# Redesigning an antibody against YaaI

The target is the UPF0412 protein YaaI from Salmonella typhimurium.

Target sequence: NDHKILGVIAMPRNETNDLTLKIPVCRIVKRIQLTADHGDIELSGASVYFKTARSASQSLNVPSSIKEGQTTGWININSDNDNKRCVSKITFSGHTVNSSDMARLKVIGDD

Starting antibody Fv, with heavy (HC) and light (LC) chains each numbered sequentially: VH: QVQLQESGPGLVKPSQTLSLTCSFSGFSLSTSGQAVGWIRQPSGKGLEWLAHILWNGDTDYNPSLKSRLTISKDTSKNQVSLKITSVTAADTAVYFCARIESAEWGFDSWGQGTLVTVSS VL: DIQMTQSTSSLSASVGDRVTITCRASQSVTTNLNWYQQKPGKAVKLLIYWAFSLQSGVPSRFSGSGSGTDYTLTISSLQQEDFATYFCQQNFDDAPTFGQGTKLEIK

The two are predicted to dock like this:
């Protein structure tokens, strides 16, 4: 499987809701992984959105903490029994810890 | 190597329809995560996005211009077309087509642009 | 829609200077922001995506920063070939919009 970097978000040091990774041309993605760089990240939530789906979002089971240099396990994007859906954006709520700079949340997709 | 080339009429009279074609190579518009868009620039002014068409056929239009715009593609010819109806002098601009690749989040390859003048 | 403002339309600088170009969004775009370079007679060139990531082939003297509504493009040591117009562009929603541009001129 070829893994694609879907995007990178700079996490503010203060808790921030709905930090948006826009996928400007929607893409079929069945699961994601998250990596932290330039600091540790604490997450309070994440959601995926689909361009053409009746249901606007799916809540994602993300770990509450990602240490610098760590990669999460795979997090599935399965909204229902339809064929793969076209992901148009992913949102995250959280913040940077243990850094004077903003940590970078890298999102890796698998299709 | 990704390349895009615009072609257009050069001169269009007011109230007519402006038709533009983008011919491209080095990628396929049938591949998930690919799109082609149109951006224009009046002389000495900024860039204005007009529309884009996605690999799956979905389209997005600039809401202030949506009633006048139609974007379409012909994947067998590697072409994307834009029509702008009821043109006025305000539509005089250089028109660019550009690729969007979703992993890079931007218009990562642009054509050189084609000047369209709306004049009686 | 989301308005992008580059408050400085023209900026004069000398070769070797550190240059900062700013961009403000009318609402948070959460680092969904790109920077472009335009030179007369040349295709527009993507420089920075995701607010801080360098496009392939772009010299390391270019960098991007910012979050929320406020973003900057920095050229650490200006070169002759960097005199151009620079545009920011938000990618937060399905209707991308550009700043008005900042023209960087030789002092």
């Amino acid at each position: 499987n070829d893994h694609k970097i879907l995007g990178v978000i700079a996490m503010p040091r203060n808790e921030t809701n709905d930090l948006t990774l826009k996928i400007p041309v929607c893409r079929i993605v069945k699961r994601i992984q998250l990596t932290a760089d330039h600091g540790d990240i604490e997450l309070s939530g994440a959601s995926v959105y689909f361009k053409t789906a009746r249901s606007a979002s799916q809540s994602l089971n993300v770990p509450s903490s990602i240490k610098e240099g760590q990669t999460t396990g795979w997090i599935n994007i399965n909204s229902d029994n339809d064929n793969k859906r076209c992901v148009s954006k992913i949102t995250f709520s959280g913040h940077t810890v243990n850094s004077s700079d903003m940590a970078r949340l890298k999102v890796i997709g698998d299709d | 190597q990704v390349q895009l080339q615009e072609s257009g009429p050069g001169l269009v009279k007011p109230s007519q329809t402006l038709s533009l074609t983008c011919s491209f190579s080095g990628f396929s518009l049938s591949t998930s995560g690919q799109a082609v868009g149109w951006i224009r620039q009046p002389s000495g002014k900024g860039l204005e996005w007009l529309a884009h068409i996605l690999w799956n056929g979905d389209t997005d239009y600039n809401p202030s211009l949506k009633s006048r715009l139609t974007i379409s593609k012909d994947t067998s010819k590697n072409q994307v077309s834009l029509k702008i109806t009821s043109v006025t002098a305000a539509d005089t601009a250089v028109y660019f087509c550009a690729r969007i690749e979703s992993a890079e989040w931007g218009f990562d390859s642009w054509g050189q642009g084609t000047l369209v003048t709306v004049s009686s | 829609d989301i308005q992008m403002t580059q408050s400085t339309s023209s900026l004069s600088a000398s070769v070797g200077d550190r240059v900062t170009i700013t961009c403000r969004a009318s609402q948070s775009v959460t680092t969904n922001l790109n920077w472009y370079q335009q030179k007369p007679g040349k295709a527009v060139k993507l420089l920075i995506y995701w607010a801080f990531s360098l496009q392939s082939g772009v010299p390391s003297r270019f960098s991007g920063s910012g979050s929320g509504t406020d973003y900057t493009l920095t050229i650490s040591s200006l070169q002759q070939e960097d005199f151009a117009t620079y545009f920011c562009q938000q990618n937060f929603d399905d209707a991308p919009t550009f700043g008005q541009g900042t023209k960087l001129e030789i002092k």

Every structure and binding outcome here comes from computational prediction, not from measurement.

## LC W50V and LC F52Q

LC Trp50 lies against the target strand from Ile5 to Val8, and LC Phe52 against target Val8 and Arg104. Are these substitutions expected to enhance or reduce affinity?

Prediction: They are expected to reduce it sharply, so the starting design remains the incumbent, the best so far. The variant cannot be placed reliably on the target. Valine and glutamine probably cover the strand less well than the aromatic rings do.

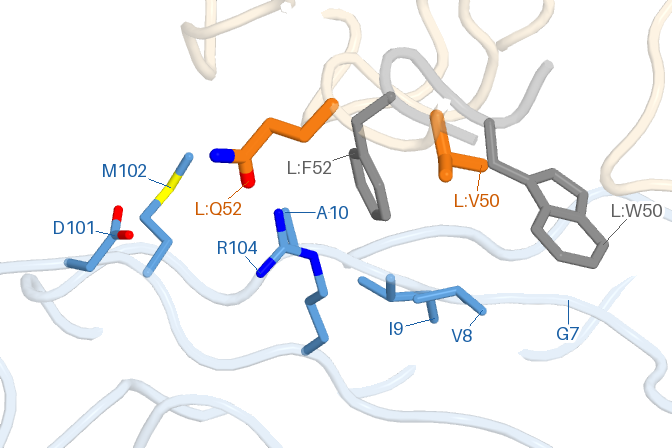
LC W50V and LC F52Q near target Gly7, Val8 and Arg104, with old side chains gray, new ones orange and target residues blue. The close-ups each come from a single predicted structure, whose polar contacts are dashed; the discussion ignores those that don't recur across predictions.

## LC T31F and LC F52Q

LC Thr31 grazes target Val8, Ile9 and Ala10, while LC Phe52 rests on target Val8 and Arg104. What is this pair likely to do to binding?

Prediction: Likely diminish it greatly, with no dependable binding mode. Both variants so far lose LC Phe52, which suggests that its ring matters, although crowding by LC Phe31 could also contribute.

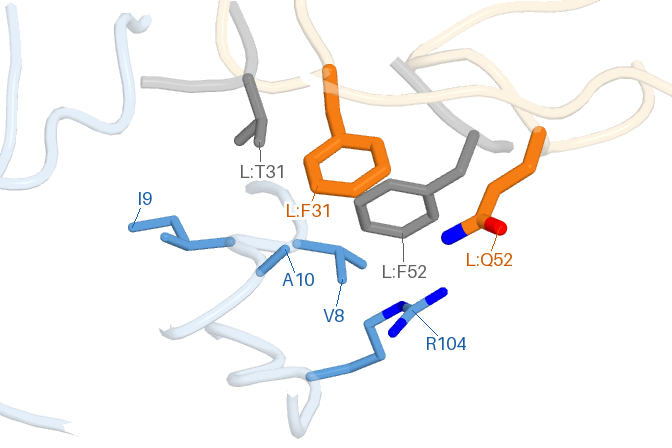
LC T31F and LC F52Q beside target Val8, Ile9, Ala10 and Arg104.

## HC H52Y and LC F92Y

HC His52 has no lasting contact with the target, and LC Phe92 leans on target Thr20. Does this variant show higher modelled affinity than the incumbent?

Prediction: No, lower. HC Tyr52 just reaches target Pro24, and LC Tyr92 keeps the contact with target Thr20. Elsewhere, HC Ser32 and HC Trp55 lose hydrogen bonds to the target backbone, so the added bulk may shift the heavy chain's loops.

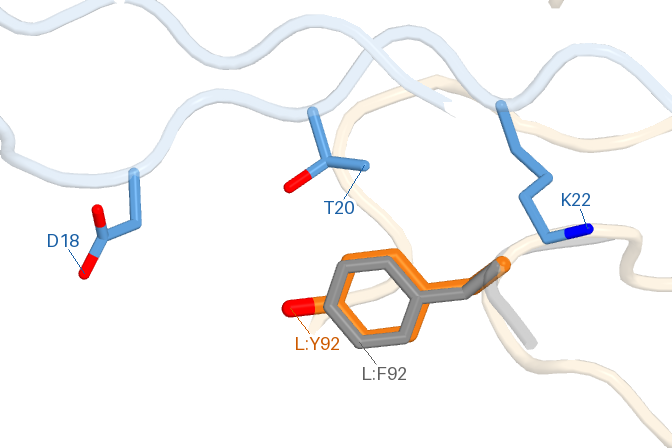
LC F92Y with target Asp18, Thr20 and Lys22.

## LC T30Y and LC W50N

LC Thr30 touches target Leu19 and hydrogen-bonds to the backbone of target Thr20. LC Trp50 covers target Ile5 through Val8. Is it fair to say that this variant outperforms the incumbent in predicted binding?

Prediction: No; it underperforms by a wide margin and has no convincing placement. Tyrosine probably cannot reproduce threonine's close hydrogen bond, and asparagine offers far less surface than tryptophan. Either change could be responsible.

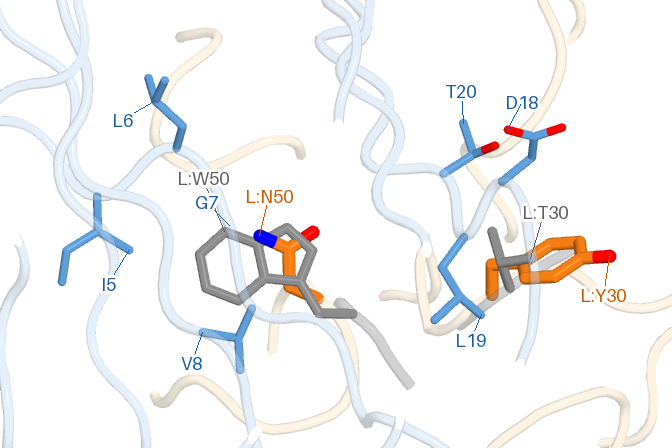
LC T30Y and LC W50N near target Ile5 through Val8, Leu19 and Thr20.

## HC W55Y and HC A103E

HC Trp55 hydrogen-bonds to the backbone of target Cys26 and contacts target Ile28 and Cys86. HC Ala103 only brushes target Ile5 and Arg27. Would these substitutions be expected to raise or lower binding?

Prediction: Raise it, most likely, and this variant becomes the incumbent. HC Tyr55 keeps the backbone bond and settles against target Val25. HC Glu103 forms salt bridges with target Lys4 and Arg27, although HC Glu101 loses its own bridge to that arginine and HC Ser32 loses its backbone bond. An acid between basic residues plausibly helps, but the tyrosine may share the credit.

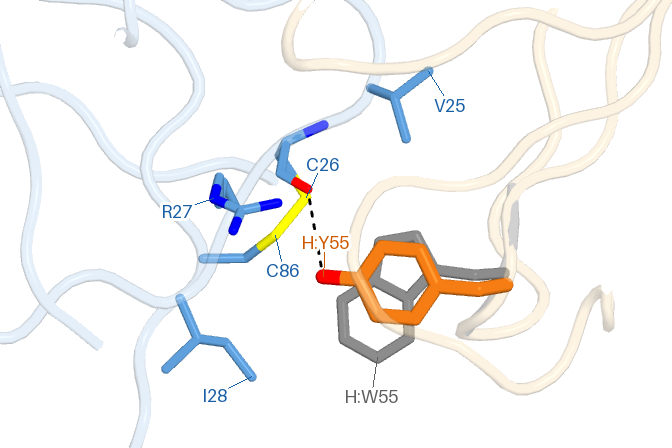
HC W55Y among target Val25, Cys26, Ile28 and Cys86.

## HC E103S and HC W105Q

HC Glu103 pairs with target Lys4 and Arg27. HC Trp105 bonds to the backbone of target Leu6 and contacts target Leu21, Lys22 and Pro24. Do these substitutions improve modelled recognition?

Prediction: No, it worsens slightly. HC Ser103 still touches target Lys4 but forms no salt bridges, and HC Gln105 only skims target Pro24. HC Glu101 and HC Ser32 recover their earlier interactions, which may cushion the loss.

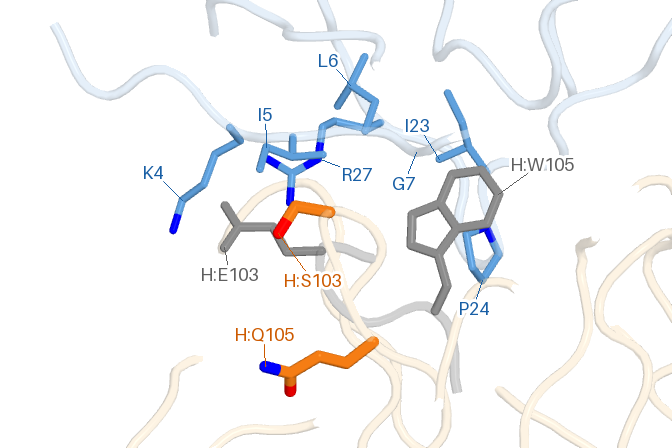
HC E103S and HC W105Q near target Lys4, Leu6, Pro24 and Arg27.

## HC G33F and HC L54Y

HC Gly33 lightly touches target Val25 through Arg27, and HC Leu54 sits against target Val25 and Lys51. Are aromatic rings here expected to enhance or reduce affinity?

Prediction: They are expected to reduce it severely. No trustworthy complex emerges, so the new contacts are unknown. One or both rings may be too large for the space around target Val25.

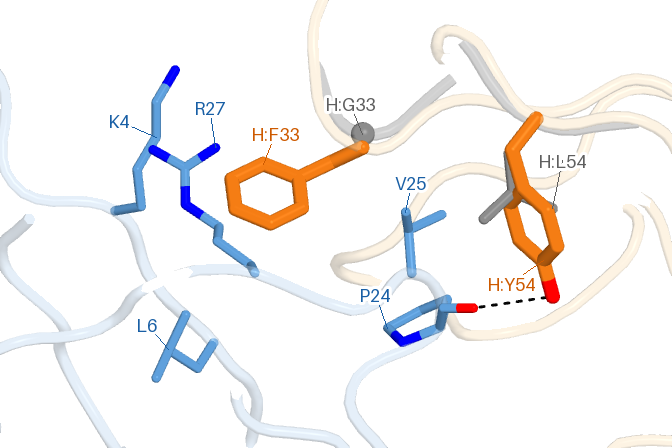
HC G33F and HC L54Y near target Pro24, Val25 and Arg27, with the incumbent superimposed on the variant's pose.

## HC L54V and HC E103T

HC Leu54 contacts target Val25 and Lys51, while HC Glu103 bridges target Lys4 and Arg27. What are these shorter side chains likely to do to binding?

Prediction: Likely diminish it. HC Val54 still meets target Val25, but it loses target Lys51, as do HC Asp58 and LC Asp94. HC Thr103 touches target Lys4 and Ile5 without salt bridges, and HC Tyr55 loses its backbone bond. The lost polar interactions apparently outweigh the contacts gained elsewhere.

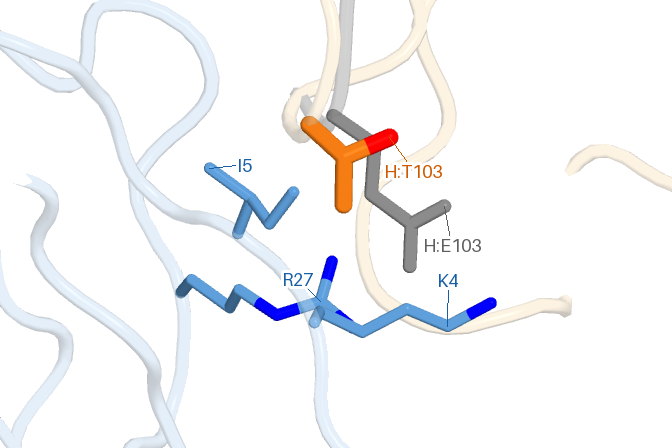
HC E103T with target Lys4, Ile5 and Arg27.

## HC S102M and LC D93Y

HC Ser102 touches target Val25 and hydrogen-bonds to target Arg27. LC Asp93 has marginal contact with target Lys22. Does this variant show enhanced predicted affinity?

Prediction: No, it is greatly diminished, and the antibody's placement is uncertain. Methionine lacks serine's hydroxyl, tyrosine removes a negative charge near a lysine, and both add bulk. Any of these could explain the result.

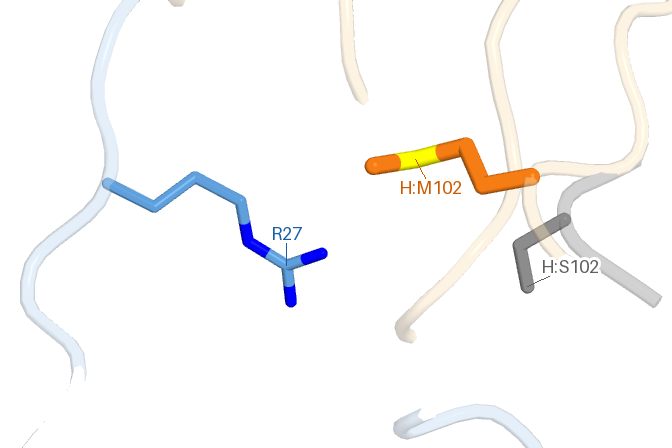
HC S102M near target Arg27, with the incumbent overlaid on the variant's pose.

## HC S32N and HC W105Q

In the incumbent, HC Ser32 only grazes target Arg27 and Ile28. HC Trp105 bonds to the backbone of target Leu6 and covers target Leu21, Lys22 and Pro24. Can we expect this variant to outperform the incumbent?

Prediction: Yes; it is predicted to bind better, and both substitutions carry forward. HC Asn32 nestles against target Arg27 and Ile28, hydrogen-bonding to the former through its own backbone, to the latter's backbone, and to target Asp111. HC Gln105 merely brushes target Pro24. Since HC W105Q gives up contacts and earlier accompanied a slight decline, the asparagine is the likelier contributor, though it is not tested alone.

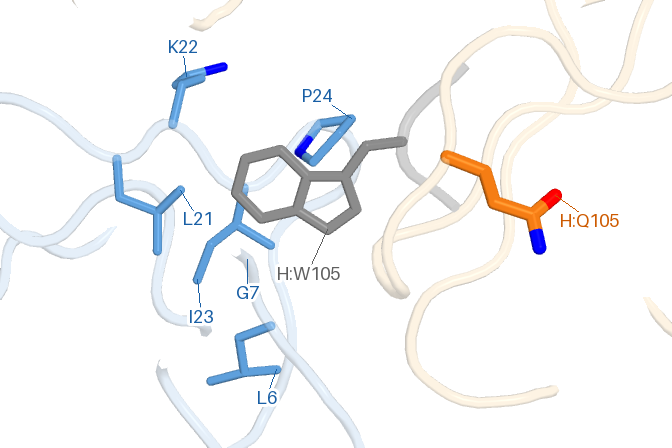
HC W105Q beside target Leu6, Leu21, Lys22 and Pro24.

## LC A51M and LC P96W

Neither LC Ala51 nor LC Pro96 touches the target consistently. Do larger residues here confer improved recognition in the model?

Prediction: Yes, modelled recognition improves greatly, making this the incumbent. LC Trp96 rests against target Pro24, while LC Met51 just reaches target Ala10. LC Thr31 gains contact with target Ile9, and the backbone of LC Phe92 bonds to target Lys22. Aromatic faces pair well with proline rings, so tryptophan may fill a gap, though its effect cannot be separated from methionine's.

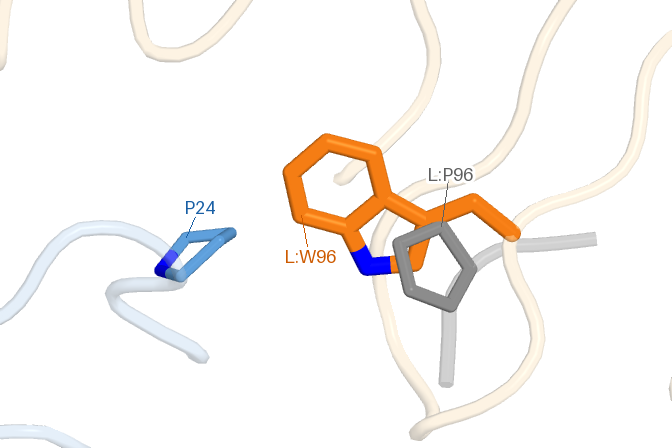
LC P96W with target Pro24.

## LC T31I and LC F92W

LC Thr31 now bonds to the backbone of target Val8 and contacts target Ile9 and Ala10. LC Phe92 lies against target Thr20 and Lys22, its backbone bonding to the lysine. Would this pair be expected to raise or lower binding?

Prediction: Lower it, most likely. LC Trp92 preserves the old contacts, but LC Ile31 only rests on target Val8, and HC Asn32 loses hold of target Arg27. The missing threonine hydroxyl is a plausible cause, because isoleucine's side chain cannot hydrogen-bond to the strand.

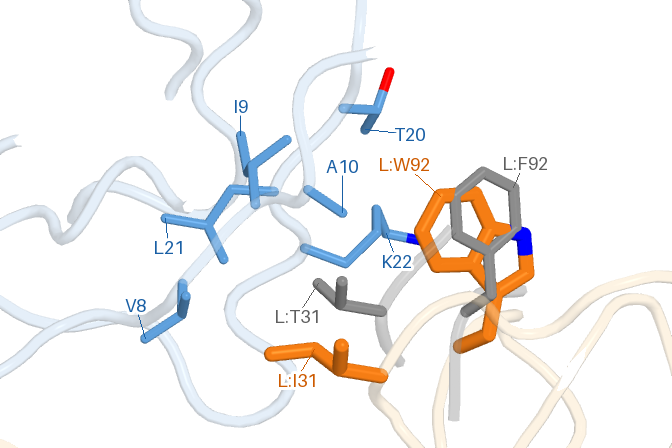
LC T31I and LC F92W near target Val8, Ile9, Ala10, Thr20 and Lys22.

## LC F92E and LC D94Q

LC Phe92 contacts target Thr20 and Lys22, and LC Asp94 forms a salt bridge with the same lysine. Does this variant show enhanced computed affinity over the incumbent?

Prediction: No, it is comparable, and the incumbent stays. LC Gln94 makes no lasting contact, but LC Glu92 takes over the salt bridge and retains the backbone bond. Target Lys22 seems to accept an acidic partner from either position.

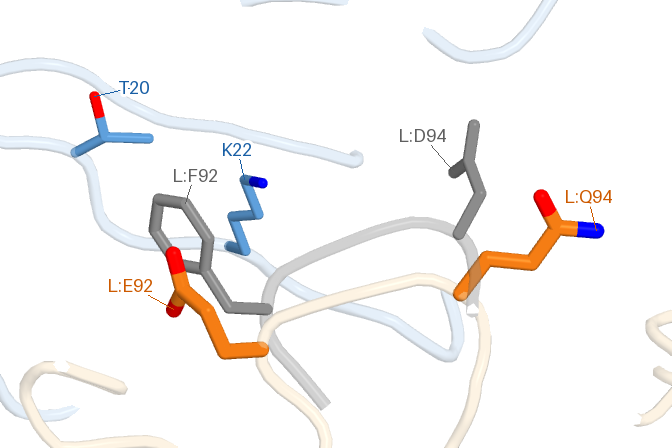
LC F92E and LC D94Q with target Thr20 and Lys22.

## HC L54Y and LC D93Y

HC Leu54 sits against target Val25, and LC Asp93 lightly touches target Lys22. Is it fair to expect this variant to outperform the incumbent?

Prediction: No; predicted binding is far weaker, with no reliable docking arrangement. Each substitution has already appeared in another steep decline. Crowding near target Val25 and lost charge near target Lys22 both remain possible reasons.

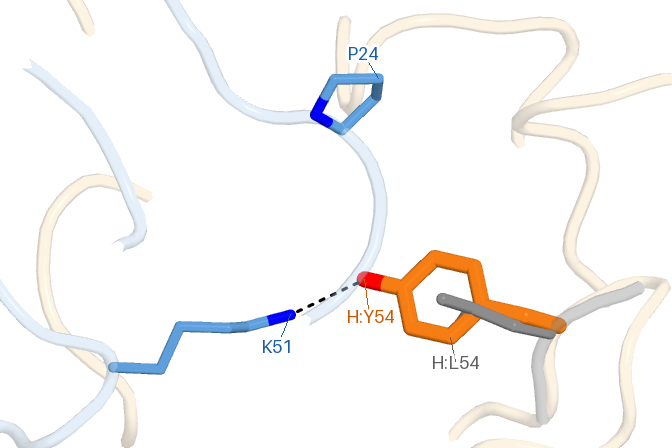
HC L54Y near target Pro24 and Lys51, with the incumbent superimposed on the variant's pose.

## The resulting design

The overall best carries HC S32N, HC W55Y, HC A103E, HC W105Q, LC A51M and LC P96W. It is predicted to bind far better than the starting antibody, with a confidently modelled interface.

Final sequence: VH: QVQLQESGPGLVKPSQTLSLTCSFSGFSLSTNGQAVGWIRQPSGKGLEWLAHILYNGDTDYNPSLKSRLTISKDTSKNQVSLKITSVTAADTAVYFCARIESEEQGFDSWGQGTLVTVSS VL: DIQMTQSTSSLSASVGDRVTITCRASQSVTTNLNWYQQKPGKAVKLLIYWMFSLQSGVPSRFSGSGSGTDYTLTISSLQQEDFATYFCQQNFDDAWTFGQGTKLEIK

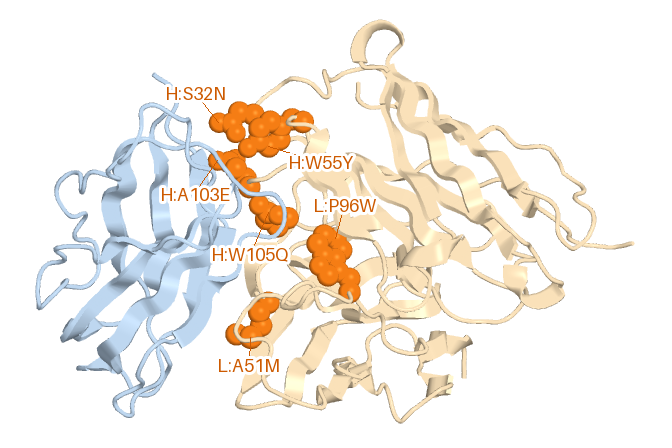
The final complex, with the target pale blue, the antibody pale orange and the substituted side chains as orange spheres.

## What YaaI wants from a binder

The predictions favor snug hydrophobic cover for target Pro24 and Val25, supplied by aromatic LC Trp96 and HC Tyr55 and aliphatic HC Ala35, HC Leu54 and HC Ile100. They also favor keeping aromatic LC Trp50 and LC Phe52 over the strand around target Val8.

Exposed target backbone suits polar side chains such as HC Asn32, LC Thr30 and LC Thr31. HC Gln105 joins them in the final model, bonding to the backbone of target Val25. The target's lysines suit acids: HC Asp60 for Lys51, LC Asp94 or LC Glu92 for Lys22, and HC Glu103 near Lys4. That last glutamate ends up bonding to the backbone of target Ile5, without its earlier salt bridges.

The predictions argue against removing the rings at LC 50 and 52, or introducing bulky residues at HC 33, 54 and 102 and LC 30, 31 and 93. Because the substitutions come in pairs, these warnings are firmer for the combinations than for any single position.